Client: The target is thiamine diphosphokinase from Chloroflexota: MAKRAVLFANGVMPQAALILPCLRPDDFFIAVDGGLRHLRNLYKTPDLLIGDLDSATTAEVEGASMQGIEVRRYKSDKDETDLELALLAAIEKGFDEILIIAALGDRLDHTLGNLNLLTHPLLAGAKVTIEDGVEEIFIIRDSAEINGNPGDVVSLIAMQGEVIGVETRDLQYPLRHETLYQEKGRGISNVMLGDRAGVSIKSGLLLCIHTRSLGVHTRTLG

The starting minibinder is: MIELKAYDDGMSEEEIEEALDYAEEHIDEIMAEEGSYEFAISSGDMVAFFNPDENVIFIRKIRR

Predicted structure:
Amino acid sequence: MAKRAVLFANGVMPQAALILPCLRPDDFFIAVDGGLRHLRNLYKTPDLLIGDLDSATTAEVEGASMQGIEVRRYKSDKDETDLELALLAAIEKGFDEILIIAALGDRLDHTLGNLNLLTHPLLAGAKVTIEDGVEEIFIIRDSAEINGNPGDVVSLIAMQGEVIGVETRDLQYPLRHETLYQEKGRGISNVMLGDRAGVSIKSGLLLCIHTRSLGVHTRTLG
Amino acid sequence: MIELKAYDDGMSEEEIEEALDYAEEHIDEIMAEEGSYEFAISSGDMVAFFNPDENVIFIRKIRR
Repeated sequence: MAKRAVLFANGVMPQAALILPCLRPDDFFIAVDGGLRHLRNLYKTPDLLIGDLDSATTAEVEGASMQGIEVRRYKSDKDETDLELALLAAIEKGFDEILIIAALGDRLDHTLGNLNLLTHPLLAGAKVTIEDGVEEIFIIRDSAEINGNPGDVVSLIAMQGEVIGVETRDLQYPLRHETLYQEKGRGISNVMLGDRAGVSIKSGLLLCIHTRSLGVHTRTLG
Repeated sequence: MIELKAYDDGMSEEEIEEALDYAEEHIDEIMAEEGSYEFAISSGDMVAFFNPDENVIFIRKIRR
């Protein structure tokens, strides 16, 4: 049984080279509405297709079911976003690790909404990460370890008010039991000193954005 | 002309060269694979992806 659900949202799809290393052989793939296209471009088949599916015909839905794809179709006039519904479905199915791909970069209002979904109370017991291959984004509710490389950028942003008792380990600009404020920029653009950093808080919701430094080595054959 | 582009992914220069050497040696198999091509080097598992539009093979270290 897969331990992780991977949701392909309807935003900007990262280049395959950036995303493929993030995937595991036993991931449970959830296509969120138009995110189905992203899976097709990776030559992968979803386990669950969820959303309003406005462009889908009855035959297309039946075809997906015949391929073994679970389909959950919702009317477009619902209160919840398709991504919100997909997250709740993953929790319902018992996944405690969730990766969200293609949730950034389309429209700012969609991006902000998706970041806010990370604070959903039902996600508090799960490890939920928005990932595009360059950045990983998650909420710290107690503590987290960040695995990366020297020079990686780590930004810490207070969500839903103040975050109290922020303490960092192995970041270039340490925070020592201090409060971060939602309206202030302290915590932005910190830097990893090694391949591991730590962050803990006493209370609040702290958004962590870890941006990887990706060096590329080119060999030309001809 | 084809390019191999290996991301360093925390690898040493020696490990990167090992991955590039493997990809060069198996280039026909990588280019023929629909989707991604997985292989192993001494330090771990790798994935290669051929982009025919750019005529580039991207190589990444697989992370958990």

Consultant: All structures and binding effects here are computed predictions, not measurements.

Client: What happens with Leu4Phe, Leu20Lys and Arg60Phe in the binder?

Consultant: Leu4, in the first strand, and Leu20, in the first helix, both contact target Arg219, while Arg60, in the fourth strand, meets target Ala17 and Pro21. This mutant is far less likely to bind, by the model. It has no reliable placement on the target, so there are no new contacts to interpret, and no single replacement can be blamed.

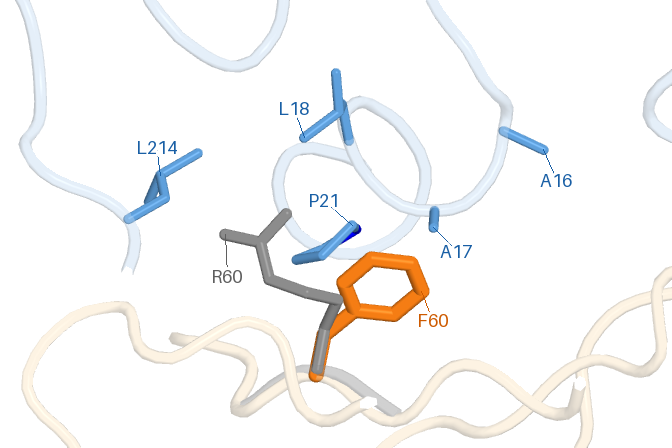
Arg60Phe is overlaid on the parent complex, with the old side chain gray, the new one orange, and target Ala16, Ala17, Leu18, Pro21 and Leu214 blue. Here and below, any dashes link polar atoms that lie close in one sampled model; only those that persist from model to model count as bonds in the text.

Client: And Glu3Val, Leu20Asp and Ile62Leu?

Consultant: Binder Glu3 rests against target Thr218 and binder Leu20 against target Arg219, while the loop residue Ile62 has no lasting contact. Together the replacements are expected to reduce affinity sharply. Again the complex is too uncertain to read. Both mutants put a charge at binder position 20, which is suggestive, but neither isolates it.

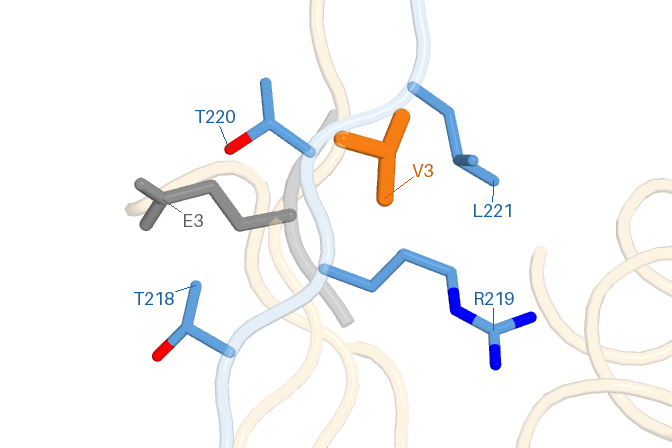
Glu3Val is overlaid on the parent complex beside target Thr218, Arg219, Thr220 and Leu221.

Client: What about Val47Leu?

Consultant: Val47, in the binder's third strand, only grazes target Pro21. The replacement is expected to enhance affinity. Leucine settles against Leu20 and Pro21 of a target helix, probably because its extra carbon reaches a nonpolar patch that valine falls short of. This mutant becomes the parent sequence.

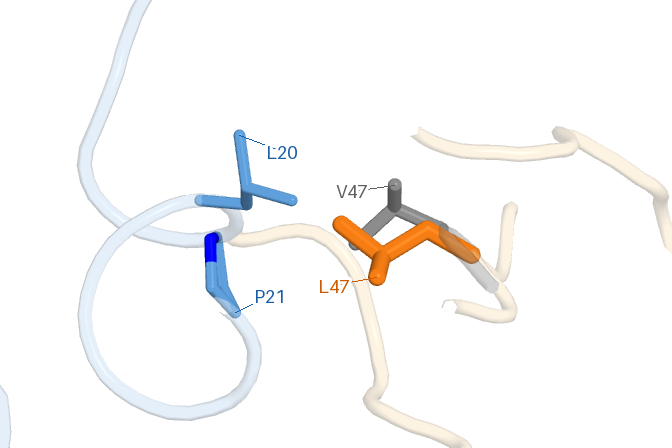
Val47Leu is shown with target Leu20 and Pro21.

Client: How do Ile2Leu, Glu34Pro and Arg60Asn fare?

Consultant: Ile2 meets target Leu221 through both backbone pairing and packing, and the loop residue Glu34 lies against target Tyr43. Arg60 hydrogen-bonds to the target's Ala17 backbone and touches its Pro21. By the model, this mutant is far more likely to bind, and it becomes the parent sequence.

Leu2 keeps only the backbone pairing, Pro34 hardly reaches Tyr43, and Asn60 preserves the arginine's contacts. Elsewhere, binder Asp8 gains contact with target His217, and binder Asp9 with target Asn149 and Leu214. A better seated loop may explain the gain, but the credit cannot be divided among the replacements.

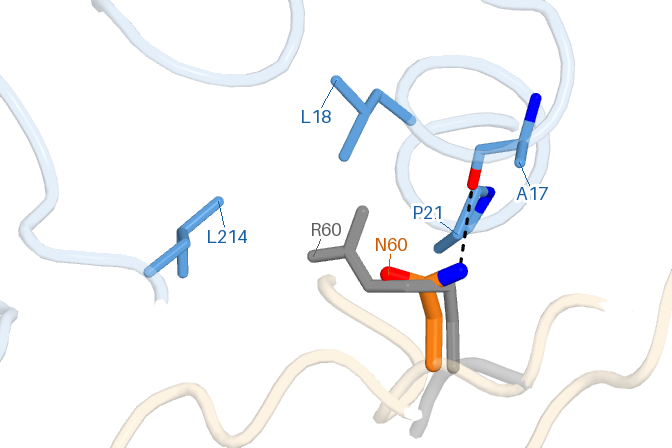
Arg60Asn is shown with target Ala17, Leu18, Pro21 and Leu214.

Client: What do Tyr7Phe, Ile41Thr and Phe58Tyr do?

Consultant: Tyr7, in the first strand, hydrogen-bonds to the target's Gln15 and nestles against its Leu18, Leu214 and Val216. Ile41 has no stable target contact, and Phe58, in the fourth strand, touches target Ala17. Affinity is expected to stay about the same, so the parent sequence stands. Phe7 keeps the nonpolar contacts, and Tyr58 now bonds to Gln15. Either the Tyr7 hydroxyl is dispensable or the new one compensates.

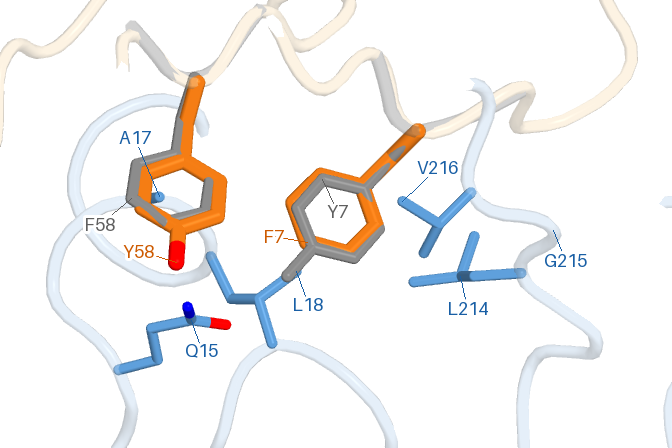
Tyr7Phe and Phe58Tyr appear with target Gln15, Ala17, Leu18, Leu214 and Val216.

Client: And Leu20Phe alone?

Consultant: Binder Leu20 lies along target Arg219 and hydrogen-bonds to it through its own backbone. Phenylalanine is expected to reduce affinity. The ring spreads over target His217, Thr218 and Arg219, but that hydrogen bond disappears, as does one from binder Asp8 to target Gly215. The added bulk may shift the binder out of its fit.

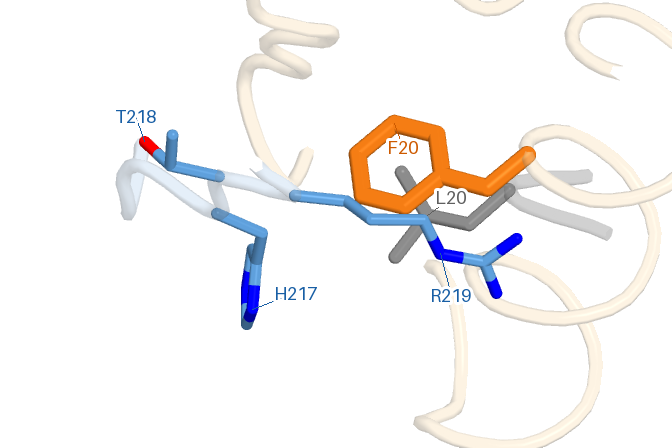
Leu20Phe is shown with target His217, Thr218 and Arg219.

Client: What about Asp8Asn?

Consultant: Asp8, in the loop after the first strand, pairs backbones with target Gly215, and its side chain hydrogen-bonds to that residue's backbone and to target His217. The model makes this mutant less likely to bind. Asn8 retains the pairing and packing but loses the side-chain bonds. Since the residues are similar in size, the carboxylate's ability to accept hydrogen bonds probably matters.

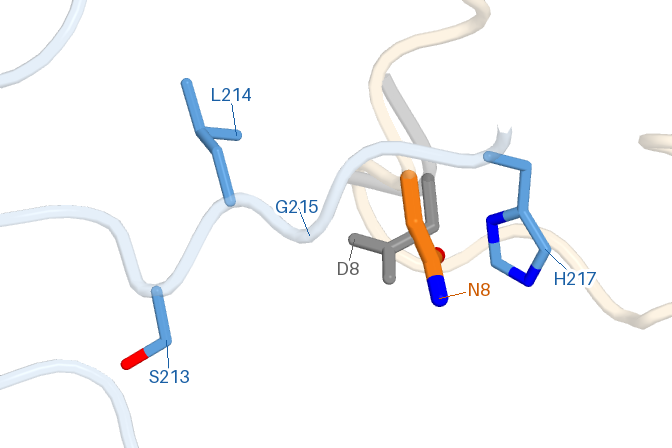
Asp8Asn appears with target Ser213, Leu214, Gly215 and His217.

Client: How about Lys5Arg, Tyr7Ile and Asp9Ser?

Consultant: Lys5 lies across target Val216 and Thr218, Tyr7 spans target Gln15 and the nearby nonpolar patch, and Asp9 meets target Asn149 and Leu214. The combination is expected to reduce affinity. Arg5 keeps the lysine's contacts, but Ile7 loses Gln15 and Val216 while gaining target Ala17, and Ser9 only brushes its partners. The losses at positions 7 and 9 are plausible causes, though neither is isolated.

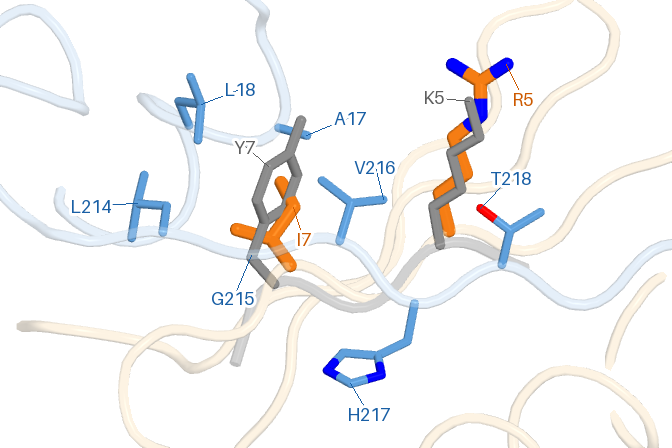
Tyr7Ile and Lys5Arg appear with target Ala17, Leu18 and Leu214 through Thr218.

Client: What follows from Lys5Leu, Glu17Gln and Arg63Tyr?

Consultant: Lys5 covers target Val216 and Thr218, and Glu17, in the first helix, forms a salt bridge with target Arg219. The loop residue Arg63 makes a backbone hydrogen bond with target Pro21 and sits against the like-charged target Arg212. This mutant is less likely to bind, by the model. Leu5 keeps the same partners, Gln17 offers just a hydrogen bond, and Tyr63 scarcely reaches Pro21. Losing the salt bridge and backbone bond may outweigh any relief from repulsion.

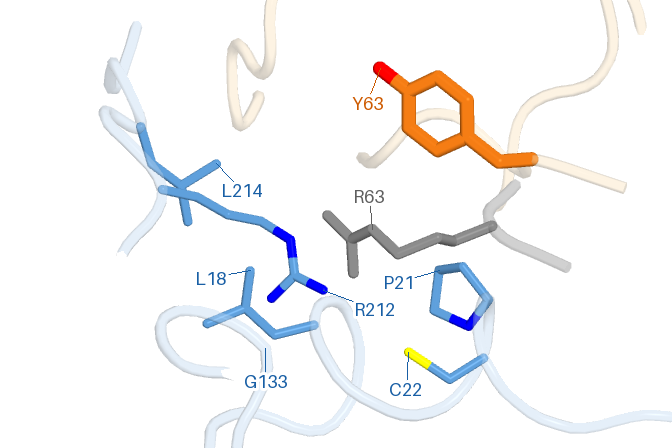
Arg63Tyr is shown with target Leu18, Pro21, Cys22, Gly133, Arg212 and Leu214.

Client: And Glu24Arg?

Consultant: Glu24, also in the first helix, forms a salt bridge with target Arg219 and touches target Leu221. Reversing its charge is expected to reduce affinity greatly. Arg24 still reaches Leu221 but places a positive charge beside Arg219, which also loses its packing with binder Leu4. Attraction turned into repulsion is the likely cause.

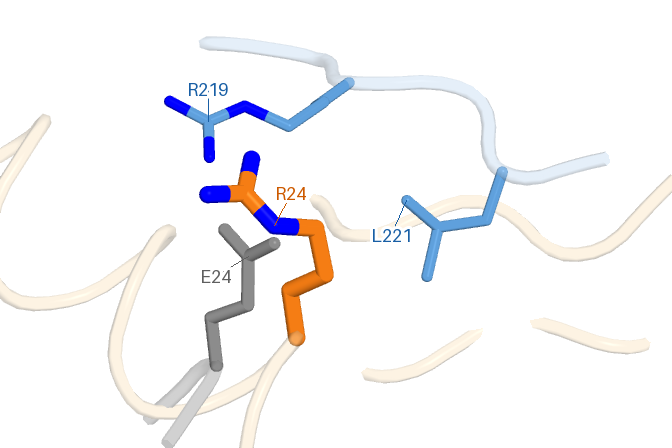
Glu24Arg appears with target Arg219 and Leu221.

Client: What does Tyr7Val do?

Consultant: Tyr7 bonds to the target's Gln15 and covers its Leu18, Leu214 and Val216. With valine, the model finds binding far less likely. Val7 keeps the leucines but, like isoleucine, misses Gln15 and Val216, and binder Asp8 loses its side-chain bond to target Gly215. Since the mutant containing Phe7 holds level, the reach of an aromatic ring seems important.

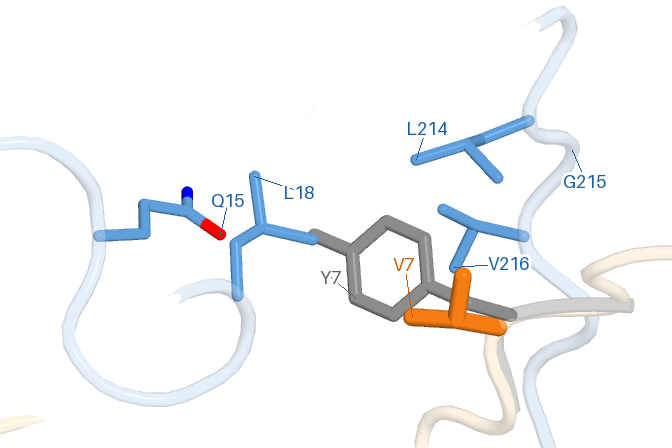
Tyr7Val is shown with target Gln15, Leu18, Leu214, Gly215 and Val216.

Client: What about Leu2Met, Ala6Met and Leu47Trp?

Consultant: Leu2 and Ala6 pair backbones with target Leu221 and His217, respectively, and Leu47 rests on target Leu20 and Pro21. These replacements are expected to reduce affinity substantially. Yet those contacts persist, Met2 adds packing against Leu221, and binder Phe49 merely loses touch with target Ala17. The contacts do not explain so large a drop.

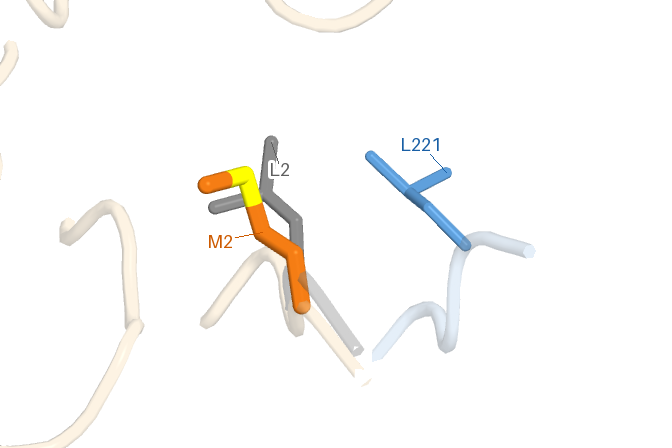
Leu2Met appears beside target Leu221.

Client: And Gly10Thr?

Consultant: Gly10, in the loop with Asp8, only skims target Asn149. By the model, the mutant is much less likely to bind. Thr10 makes the same faint contact, but binder Asp8 loses its side-chain hydrogen bonds to target Gly215 and His217. Glycine may permit a backbone shape that positions Asp8 and that a branched residue resists.

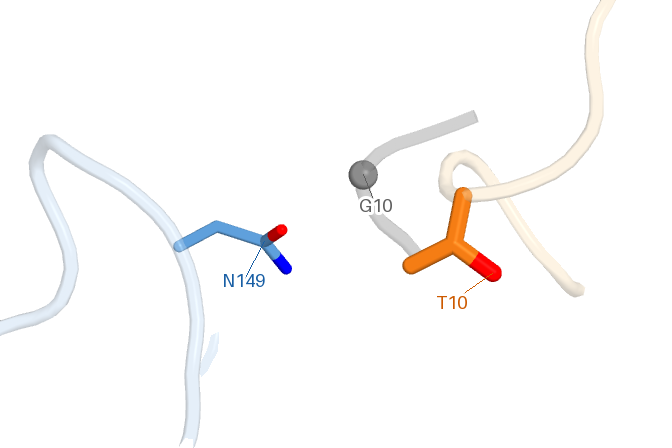
Gly10Thr is shown with target Asn149.

Client: How do Met1Ser, Leu20Glu and Phe58Leu fare?

Consultant: Binder Met1, Leu20 and Phe58 touch target Thr220, Arg219 and Ala17, respectively. The set is expected to reduce affinity. Ser1 makes only glancing contact, and Leu58 keeps Ala17. Glu20 gains a salt bridge to Arg219, but binder Glu17 loses its own, and binder Asp8 parts from target His217. The new acid may simply compete with an existing one, though the other replacements could contribute.

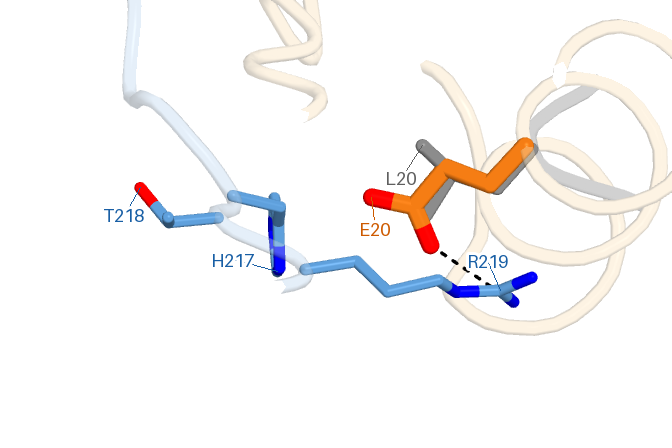
Leu20Glu appears with target His217, Thr218 and Arg219.

Client: What happens with Leu4Gln?

Consultant: Leu4 pairs backbones with target Arg219 and lies against both it and target Leu221. Glutamine makes binding far less likely, by the model. No dependable bound arrangement emerges, so the reason is uncertain, but a polar amide probably suits this nonpolar packing poorly. The mutant containing Phe4 hints that shape could matter too.

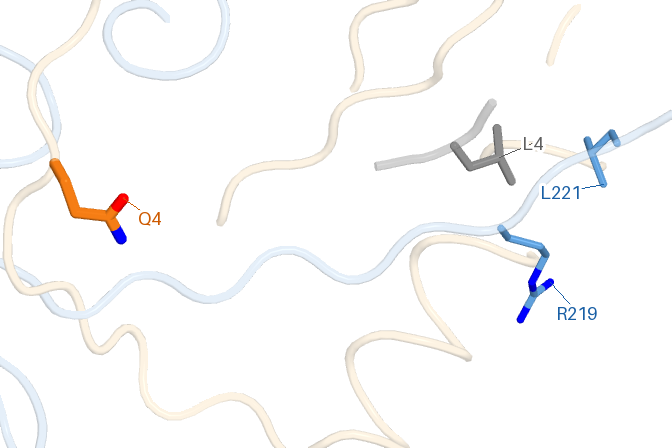
Leu4Gln is overlaid on the parent complex beside target Arg219 and Leu221.

Client: And Asp8Phe?

Consultant: Asp8 hydrogen-bonds through its side chain to target Gly215 and His217. This replacement is expected to reduce affinity severely. Phe8 keeps the backbone pairing and touches target Gly215, Val216 and His217, but cannot make the carboxylate's bonds. As with asparagine, their loss is the likely problem, perhaps compounded here by bulk.

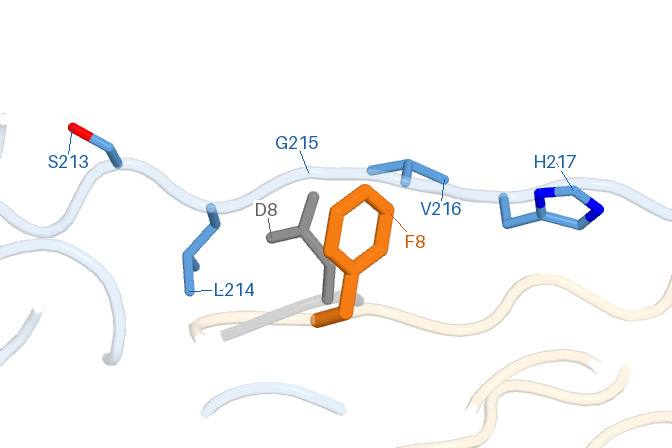
Asp8Phe is shown with target Ser213 through His217.

Client: Which design is best overall?

Consultant: The parent sequence carrying Ile2Leu, Glu34Pro, Val47Leu and Arg60Asn is confidently placed on the target and, by the model, far more likely to bind than the starting design: MLELKAYDDGMSEEEIEEALDYAEEHIDEIMAEPGSYEFAISSGDMLAFFNPDENVIFINKIRR

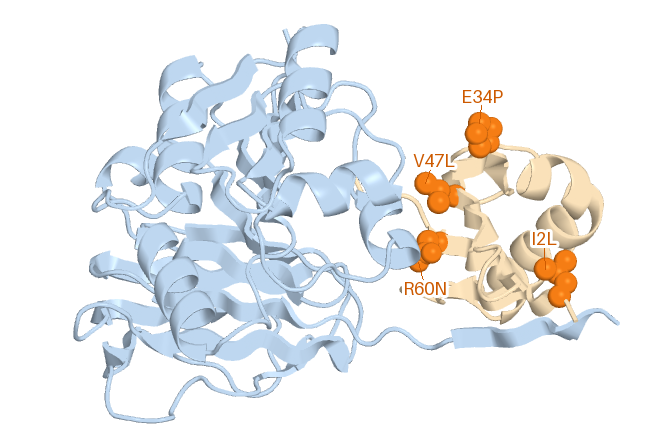
The final complex shows the target in pale blue, the binder in pale orange, and side chains that differ from the start as orange spheres.

Client: So what does this target want from a binder?

Consultant: The predictions favor a strand and adjoining loop whose backbone, at positions 2, 4, 6 and 8, pairs with target Leu221, Arg219, His217 and Gly215. Along that binder segment they favor leucine at 4, an aromatic ring at 7 for the target's nonpolar patch, aspartate at 8 for its hydrogen bonds, and glycine at 10, apparently to shape the loop.

Around target Arg219, they favor the binder helix's acidic Glu17, Asp21 and Glu24, with leucine at 20. Against the target helix, they favor nonpolar cover from binder Leu47, Phe49 and Phe58, with leucine preferred to valine at 47 and Asn60 supplying a hydrogen bond. Support for Asp21 and Phe49 comes from their contacts alone.

They disfavor positive charge near target Arg219 and, in the binder, a polar residue at 4, short branched residues at 7, loss of the carboxylate at 8 and extra bulk at 20. Added packing appears to be a poor trade when it costs well-placed hydrogen bonds.